Substitutions in an antibody Fv designed against a TfoX N-terminal domain-containing protein

Target, from Saprospirales: MAFSPDYLEFVLEQLEGFGPITHKKMFGGVGFYKDGLMFGGLMNGILHFKVDDQTRPEFIRRGMEPFAHGKTPKKLPTYYQVPVEIIEDRDELTAWAEKAYAAALTGKKK

Starting Fv: VH: QVQLVQSGPEVKKPGASVKVSCKASGYRFRLYTVSWVRQAPGQGLEWLGWIYPKRGTTNYAQKFQGRVTMTTDTSTSTASMELRSLRSDDTAVYYCARGFHYGYSPSGGISLFVLNPWGQGTLVTVSS VL: DIQMTQSPVSLSASVGDRVTITCRASQSIGRALNWYQQKPGRAPKLLIYYASRLYTGGPSRFSGRGSETEFSLTISSLQPEDFATYYCQQGYSSSLTFGQGTKLEIK

This is the structural model for those sequences.
């Protein structure tokens, strides 16, 4: 599936408060990077953020679906869909992106 | 807070035109569509179209093609809808609503749209 | 256009009842289905988006389910403030359409 250029532009503008990020096309989507570290992306047309064991429960509590690539994974998913309420609120989106970046840092050290 | 405030009620004769305005506040106006939806007395909701302020693009429901014009003024964060050649069955409450994109279809279709929030509505009465 | 058909058109129920309202799409729309609540004299209010996601501030007694062509809205225990008209709306197509509405009345 291809991403929507208009939606990509929208998400990048909503993320302006998070500071400088880069993005790269991926198979079936777009990856978002800060300081070379992937913290999120557009996956199957929907914004996803990286999670760790500390942040995953909030996504689950809100009923957000994980990104599942291929057949049943052996590990817990590390990317979850971002709630619409967060996407539309730039300050909240920034706060959630900071947690996603922190989760990406934690994964790098393992 | 996100808010849409509409212009006041209108009384028109058949054949006239009406322009309803919708002033937005509390969000980046250029980044969201504005939809117009009407509700005739005792009836359901009927979508007329949307406008995307960033690109100035519109999409009108087929029923209203040729009779409706939607515009925006980003300097005042105001959307307007003009309905021409009014008939008595155009009597309705007209709502504006912000269209929020939360993604696009997994199959690669159009952007997923939800309408939130809505304006308070503008009664347009068309009577001979 | 994608046609949305709601059932029932109207429903009488008592406080405390569990009710379910259905919405059928004329073609598959994935999960691109939203629910709105409208009280008399007021604008519609977003209740559920993407078939099953309760919008912030909505009561937890509301739930949505479904995909493709068949969707439902369930209220687990009716409260007095829930008597209203409910509309489904598909957001799959760039030309949005609503169901005809379901009026929920006090029995």
């Amino acid at each position: 599936m291809a991403f929507s250029p208009d939606y990509l532009e929208f998400v990048l503008e909503q993320l302006e408060g998070f500071g400088p990020i880069t993005h790269k096309k991926m198979f079936g989507g777009v990856g978002f990077y800060k300081d070379g570290l992937m913290f999120g992306g557009l996956m199957n047309g929907i914004l996803h953020f990286k999670v760790d064991d500390q942040t995953r429960p909030e996504f689950i509590r809100r009923g957000m679906e994980p990104f599942a690539h291929g057949k049943t994974p052996k590990k817990l998913p590390t990317y979850y869909q971002v709630p619409v309420e967060i996407i539309e609120d730039r300050d909240e989106l920034t706060a959630w992106a900071e947690k996603a970046y922190a989760a990406a840092l934690t994964g790098k050290k393992k | 807070q996100v808010q849409l405030v509409q212009s006041g009620p209108e009384v028109k004769k058949p054949g006239a035109s009406v322009k309803v305005s919708c002033k937005a506040s509390g969000y980046r106006f250029r980044l969201y569509t504005v939809s117009w939806v009407r509700q005739a007395p005792g009836q359901g909701l009927e979508w007329l179209g949307w406008i995307y302020p960033k690109r100035g693009t519109t999409n009108y429901a087929q029923k209203f093609q040729g009779r409706v014009t939607m515009t925006t003024d980003t300097s005042t964060s105001t959307a307007s809808m003009e309905l021409r050649s009014l008939r008595s069955d155009d009597t309705a409450v007209y709502y504006c609503a912000r269209g929020f994109h939360y993604g696009y279809s997994p199959s690669g279709g159009i952007s997923l749209f939800v309408l939130n929030p809505w304006g308070q509505g503008t009664l347009v009465t068309v009577s001979s | 256009d994608i046609q949305m058909t709601q059932s029932p058109v109207s429903l009488s129920a008592s406080v405390g009842d569990r009710v379910t309202i259905t919405c059928r799409a004329s073609q598959s729309i994935g999960r691109a289905l939203n629910w709105y609540q409208q009280k008399p004299g007021r604008a519609p209010k977003l209740l559920i988006y993407y078939a099953s996601r309760l919008y912030t501030g909505g009561p937890s007694r509301f739930s949505g389910r479904g995909s493709e062509t068949e969707f439902s809205l369930t209220i687990s225990s009716l409260q007095p403030e829930d008597f209203a008209t409910y509309y489904c709306q598909q957001g799959y197509s760039s030309s949005l359409t609503f169901g005809q509405g379901t009026k929920l009345e006090i029995k």

The site included a target helix carrying Asp6, Tyr7, Glu9, Phe10, Glu13 and Glu16, and a helical stretch carrying Val84, Glu85, Ile87, Glu88 and Arg90. Loop residues Phe3, Ser4, Gly45, Met64 and Glu65 and strand residues Ile46 and Gln81 also met the antibody, so the surface mixed acidic side chains with hydrophobic patches.

All structures and binding effects here were computed, not measured, and may be mistaken. Numbering is sequential along each chain, and antibody residues are marked heavy-chain or light-chain. Each mutant was built from and compared with the baseline, the best design up to that point.

1. Light-chain Tyr55Val changed a CDR-L2 residue that lay against target Val84 and Glu85 and hydrogen-bonded to Glu88. Computed binding went down sharply. Valine made no lasting contact, and heavy-chain His101 and Tyr104 lost their packing on target Tyr7. It was probably too short to cover this surface, and it had no hydroxyl to offer Glu88.

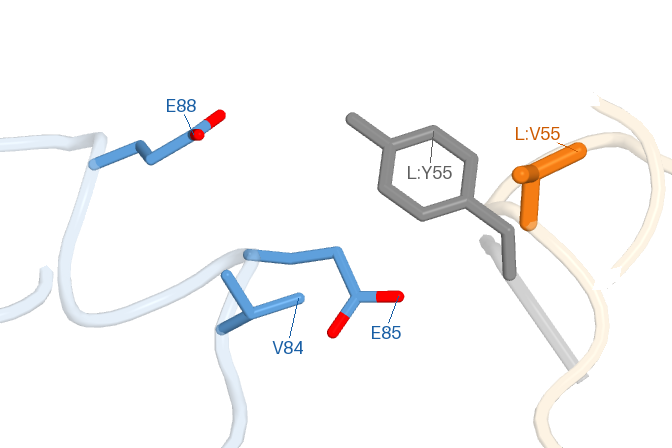
Light-chain Tyr55Val with target Val84, Glu85 and Glu88; in the close-ups, the old side chain is gray, the new one orange and the target's residues blue. Throughout, dashed lines are the polar contacts of just the one model drawn; the description keeps to bonds found in a majority of the models.

2. Heavy-chain Tyr102Gly + light-chain Tyr50Phe altered CDR-H3 and CDR-L2. Tyr102 had touched target Val84 and hydrogen-bonded through its backbone to Tyr7, while Tyr50 had rested on target Ile46. The pair sent computed binding far down. The complex could not be modelled with confidence, leaving no new contacts to interpret. Glycine may have removed useful packing and loosened the loop, but the two effects could not be separated.

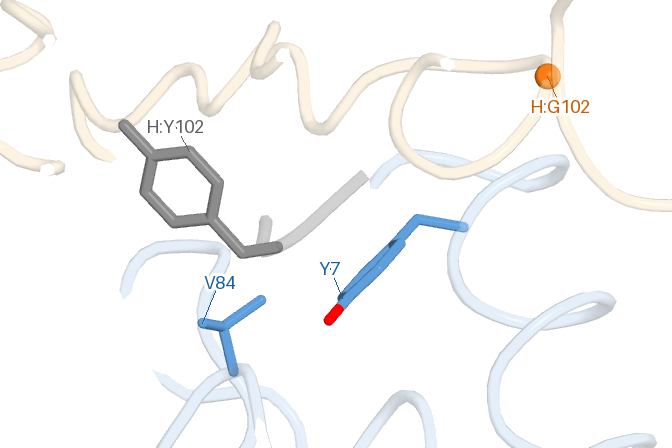
Heavy-chain Tyr102Gly with target Tyr7 and Val84, the mutant laid onto the earlier design's pose.

3. Heavy-chain Arg28Lys + light-chain Tyr55Ile came next. Arg28, in CDR-H1, had formed salt bridges with target Glu13 and Glu16, hydrogen-bonded to the Glu13 backbone and lain against the like-charged Arg90. Tyr55 had contacted target Val84, Glu85 and Glu88. Computed binding went down steeply, and no reliable binding geometry emerged. Isoleucine likely shared valine's shortcomings at position 55, so the result said little about lysine at 28.

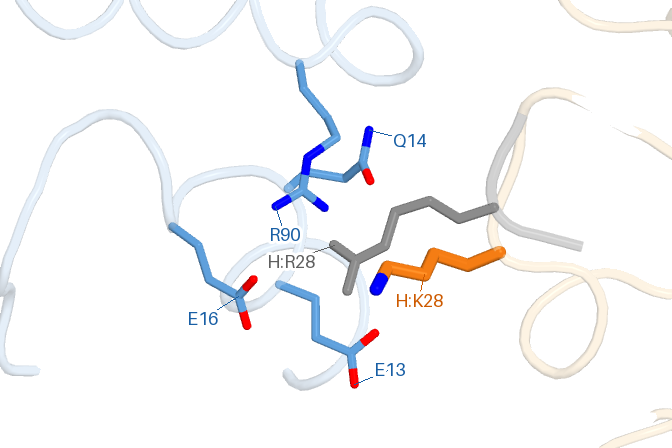
Heavy-chain Arg28Lys with target Glu13, Gln14, Glu16 and Arg90.

4. Light-chain Tyr55Glu put a carboxylate in place of the ring that met target Val84, Glu85 and Glu88. There was a large drop in computed binding. Glutamate found no stable partner, and light-chain Tyr49 lost its hydrogen bond to the target Val84 backbone. Repulsion from the target's glutamates was plausible, but since uncharged valine also fared poorly, losing the tyrosine was the likelier common cause.

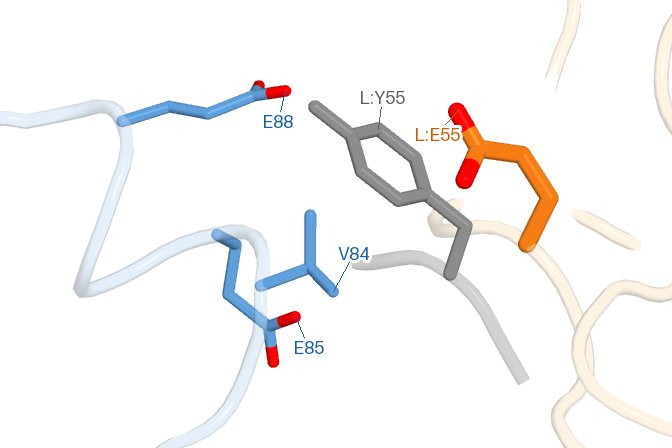
Light-chain Tyr55Glu with target Val84, Glu85 and Glu88.

5. Heavy-chain Tyr32Trp + light-chain Tyr49Asn changed a CDR-H1 residue touching target Phe10 and a framework residue lying on Val84. Tyr49 had also hydrogen-bonded to target Glu85 and the Val84 backbone. Computed binding went down. Tryptophan kept Phe10 and reached Glu88, but asparagine only grazed Val84, and heavy-chain Tyr104 came away from target Tyr7 and Gly45. Asparagine was probably too short to stand in for tyrosine, though the bulkier tryptophan may have contributed.

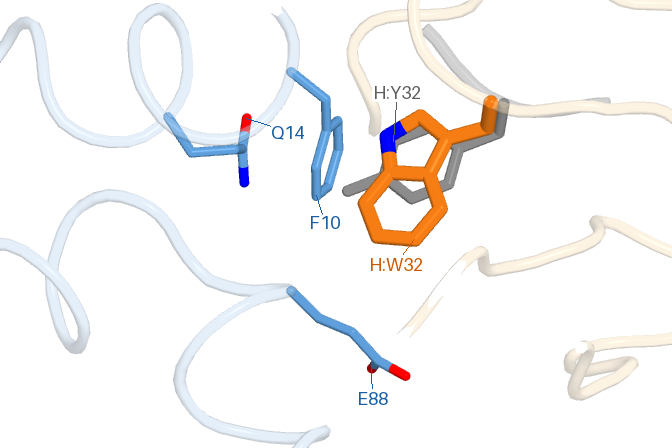
Heavy-chain Tyr32Trp with target Phe10, Gln14 and Glu88.

6. Heavy-chain Arg30Lys + light-chain Tyr49Phe replaced a CDR-H1 arginine paired with target Glu13 and the tyrosine that met Val84 and Glu85. This mutant's computed binding fell a long way. Lysine hardly reached Glu13, while phenylalanine stayed on Val84 without the hydrogen bonds. Heavy-chain Tyr104 again lost packing on target Tyr7 and Gly45. Both substitutions looked conservative, yet each gave up polar contacts, and either could have caused the drop.

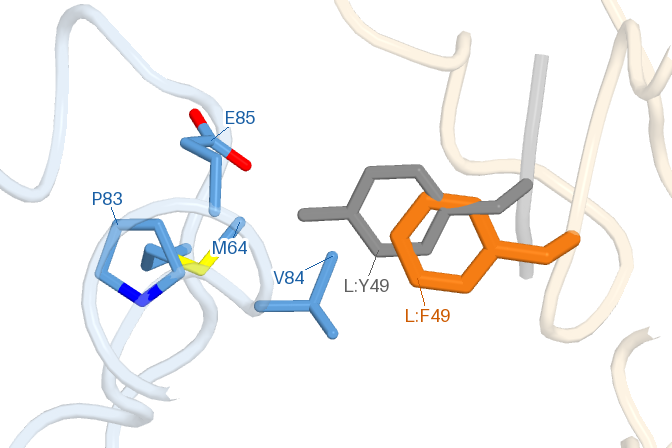
Light-chain Tyr49Phe with target Met64, Pro83, Val84 and Glu85.

7. Heavy-chain Phe100Leu changed a CDR-H3 residue set among target Phe10, Val84, Ile87 and Glu88. Computed binding went up by a large margin, and this mutant became the baseline. Leucine kept Val84 and Glu88 but not Phe10 or Ile87, and neighboring heavy-chain His101 now touched Phe10. The contacts alone did not explain so large a gain. Perhaps the smaller, more flexible side chain stayed hydrophobic while letting the loop settle more comfortably.

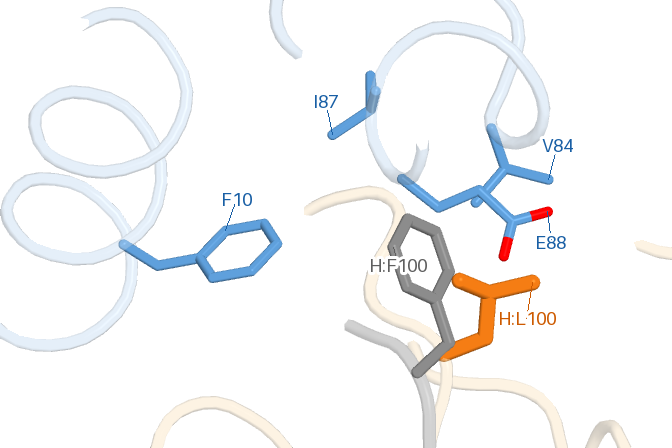
Heavy-chain Phe100Leu with target Phe10, Val84, Ile87 and Glu88.

8. Heavy-chain Tyr102Arg + Pro106Thr changed two CDR-H3 residues that, in the new baseline, rested on target Val84 and Met1 respectively. Down went computed binding, and steeply. Arginine merely brushed target Tyr7, Gly45 and Ile46, and threonine had no regular contact. In CDR-H2, heavy-chain Lys54 and Arg55 lost salt bridges to target Glu13 and Glu9 respectively. A charge probably suited this largely nonpolar patch poorly, and removing proline may also have changed the loop's shape.

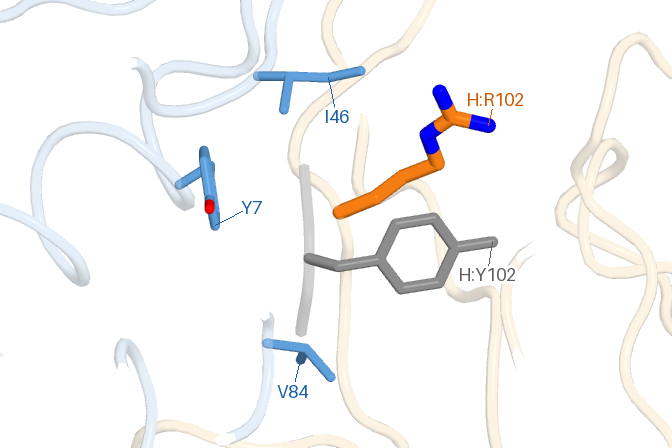
Heavy-chain Tyr102Arg with target Tyr7, Ile46 and Val84.

9. Heavy-chain Arg98Lys + Gly103Ile also fell within CDR-H3. Arg98 had formed a salt bridge with target Glu88, and Gly103 had lightly touched Tyr7, Gly45 and Ile46. Computed binding went down heavily. Lysine preserved the salt bridge, but isoleucine made no steady contact, and adjacent heavy-chain Tyr104 lost its packing on target Tyr7 and Gly45 and its backbone hydrogen bond to Gly45. That suggested the loop needed glycine's small size or backbone freedom, although neither substitution was tested alone.

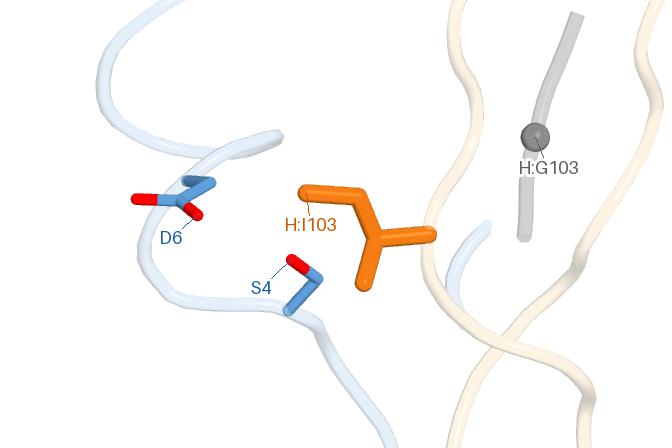
Heavy-chain Gly103Ile with target Ser4 and Asp6, the old binder laid onto the new pose.

10. Heavy-chain Tyr102Phe + Tyr104Phe removed two CDR-H3 hydroxyls. Tyr102 had touched target Val84, while Tyr104 had lain against Phe3, Ser4, Tyr7, Leu42 and Gly45, its backbone hydrogen-bonded to that of Gly45. The result was lower computed binding. Phe102 added target Ile46, Gln81 and a backbone hydrogen bond to Tyr7, and Phe104 kept everything but Leu42. Heavy-chain Pro106 also left target Met1. With so much retained, the contacts gave no clear explanation.

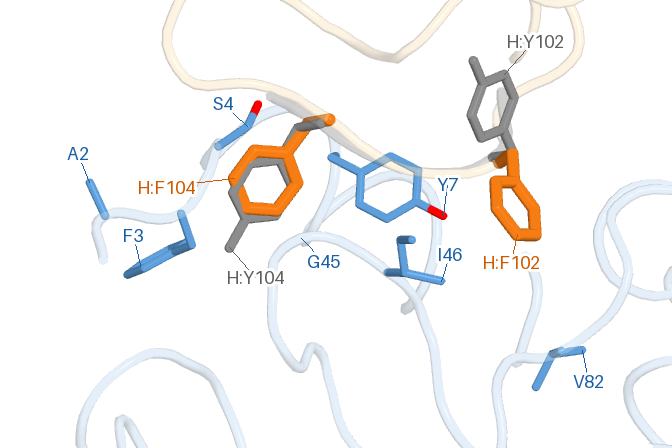
Heavy-chain Tyr104Phe and Tyr102Phe with target Ala2, Phe3, Ser4, Tyr7, Gly45, Ile46 and Val82.

11. Heavy-chain Tyr32Phe took the hydroxyl off the ring that sat against target Phe10. Computed binding stayed about level, and the baseline was kept. Phenylalanine touched both Phe10 and Glu88, and the heavy-chain His101 backbone gained a hydrogen bond to target Tyr7. The ring apparently did the work here, with the hydroxyl dispensable.

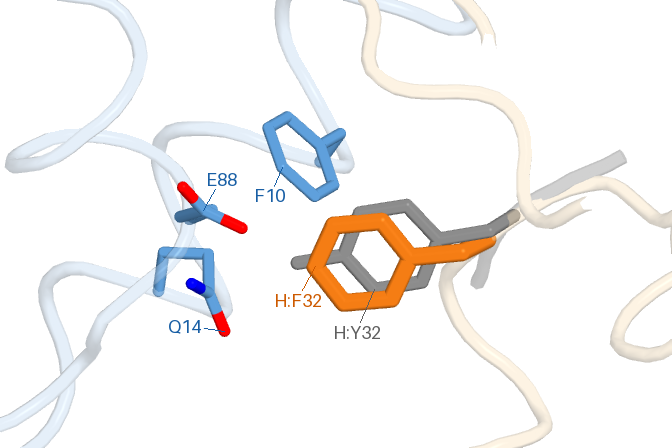
Heavy-chain Tyr32Phe with target Phe10, Gln14 and Glu88.

12. Light-chain Arg31Val replaced the CDR-L1 residue that formed a salt bridge with target Glu65. This single change took computed binding far down. Valine did not engage the target, and a new hydrogen bond from light-chain Arg53 to the target Gly63 backbone did not compensate. A long, positive side chain was probably needed to reach Glu65.

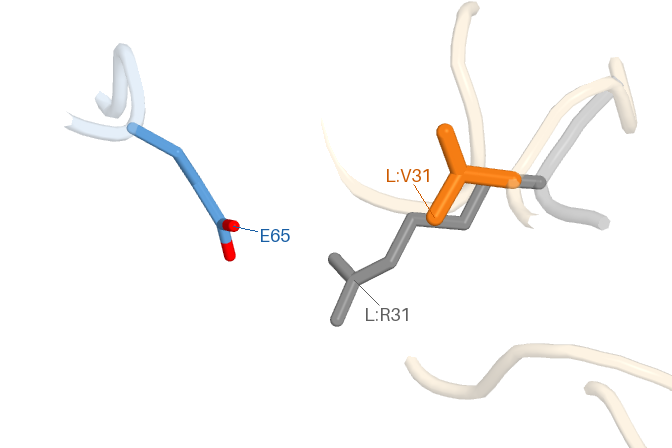
Light-chain Arg31Val with target Glu65.

13. Heavy-chain Tyr102Glu + light-chain Tyr50Trp changed the tyrosines resting on target Val84 and Ile46 respectively. Computed binding again went down a great deal. Glutamate only skimmed target Tyr7, Ile46 and Val84, tryptophan barely met Gln81, and heavy-chain Tyr104 lost packing on target Phe3, Tyr7 and Gly45. As with arginine, a charge at 102 likely mismatched the nonpolar surface, though tryptophan's bulk could also have disturbed the fit.

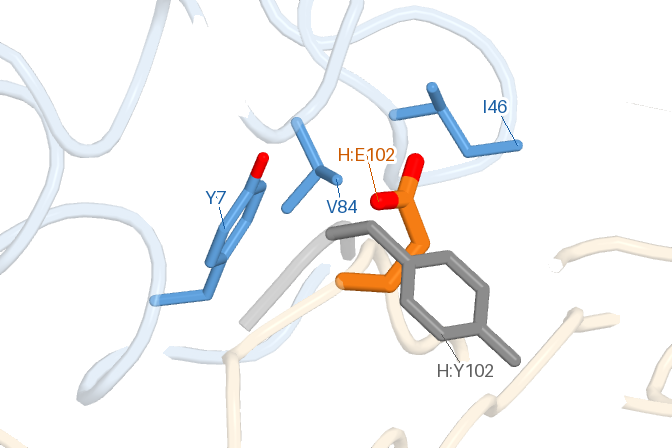
Heavy-chain Tyr102Glu with target Tyr7, Ile46 and Val84.

14. Light-chain Tyr50Leu swapped the ring on target Ile46 for an aliphatic side chain. Little changed in computed binding, so the baseline stood. Leucine left Ile46 and only brushed Gln81, while light-chain Arg53 gained packing and a hydrogen bond at target Gly63. The Ile46 contact from this position therefore seemed minor or easily offset.

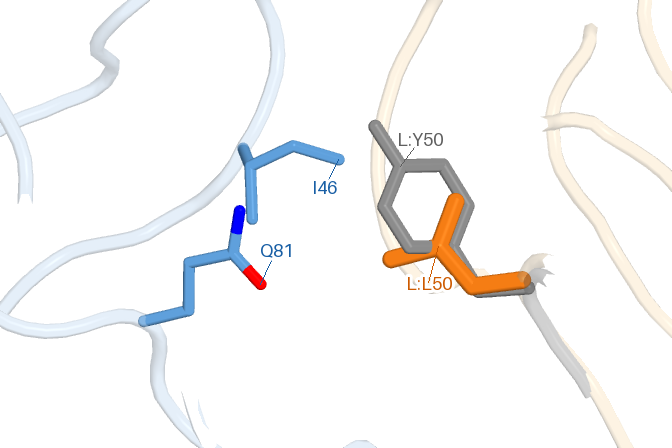
Light-chain Tyr50Leu with target Ile46 and Gln81.

15. Heavy-chain Tyr32Phe + Val114Ile combined the substitution at the target Phe10 contact with one at a CDR-H3 residue that had no consistent target contact. Computed binding went up, making this the baseline. Phe32 met Phe10 and Glu88, while Ile114 just reached Val84. Heavy-chain Tyr102 gained packing on target Ile46 and a hydrogen bond to the Val82 backbone, and heavy-chain His101 traded Phe10 for a backbone hydrogen bond to Tyr7. Since Tyr32Phe alone had been neutral, Val114Ile probably made the difference, by itself or with Phe32, perhaps by bracing the loop.

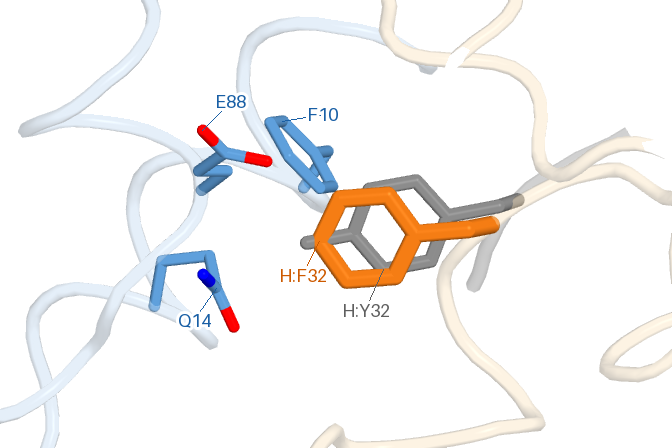
Heavy-chain Tyr32Phe with target Phe10, Gln14 and Glu88.

The best design overall carried heavy-chain Tyr32Phe + Phe100Leu + Val114Ile. Its computed binding was far above that of the start, and its interface was modelled with confidence.

Final Fv: VH: QVQLVQSGPEVKKPGASVKVSCKASGYRFRLFTVSWVRQAPGQGLEWLGWIYPKRGTTNYAQKFQGRVTMTTDTSTSTASMELRSLRSDDTAVYYCARGLHYGYSPSGGISLFILNPWGQGTLVTVSS VL: DIQMTQSPVSLSASVGDRVTITCRASQSIGRALNWYQQKPGRAPKLLIYYASRLYTGGPSRFSGRGSETEFSLTISSLQPEDFATYYCQQGYSSSLTFGQGTKLEIK

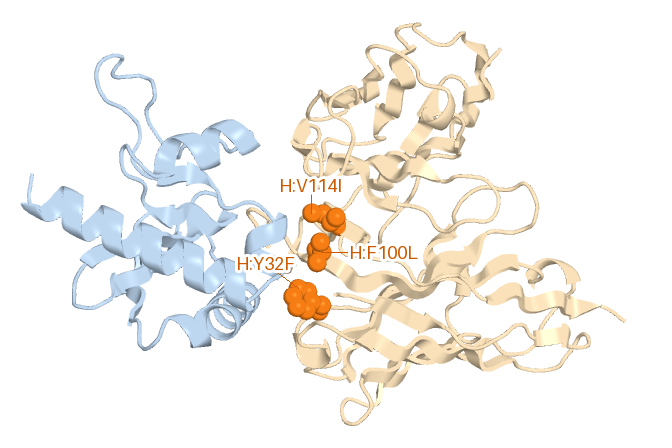
The whole final complex, with the target pale blue, the binder pale orange and side chains that differ from the start as orange spheres.

Against this target, the predictions favored positive side chains facing the acidic residues. The clearest case was light-chain Arg31 at Glu65. Heavy-chain Arg28, Arg30, Lys54 and Arg55 covered the acidic face of the first helix and heavy-chain Arg98 paired with Glu88, though none was tested alone. Around target Val84, Glu85 and Glu88, the predictions favored tyrosine, which can both pack and hydrogen-bond, at light-chain 55 and probably 49.

At the hydrophobic patches, they favored leucine over phenylalanine at heavy-chain 100, probably isoleucine at 114, and either tyrosine or phenylalanine at 32. Light-chain 50 tolerated leucine. Heavy-chain Tyr102, Gly103 and Tyr104 looked worth keeping, with Tyr104 seated against target Tyr7 and Gly45, although that evidence came from paired substitutions.

The predictions argued against aliphatic or acidic residues at light-chain 55 and against removing the charge at light-chain 31. Less directly, they argued against glycine or a charge at heavy-chain 102 and bulk at heavy-chain 103.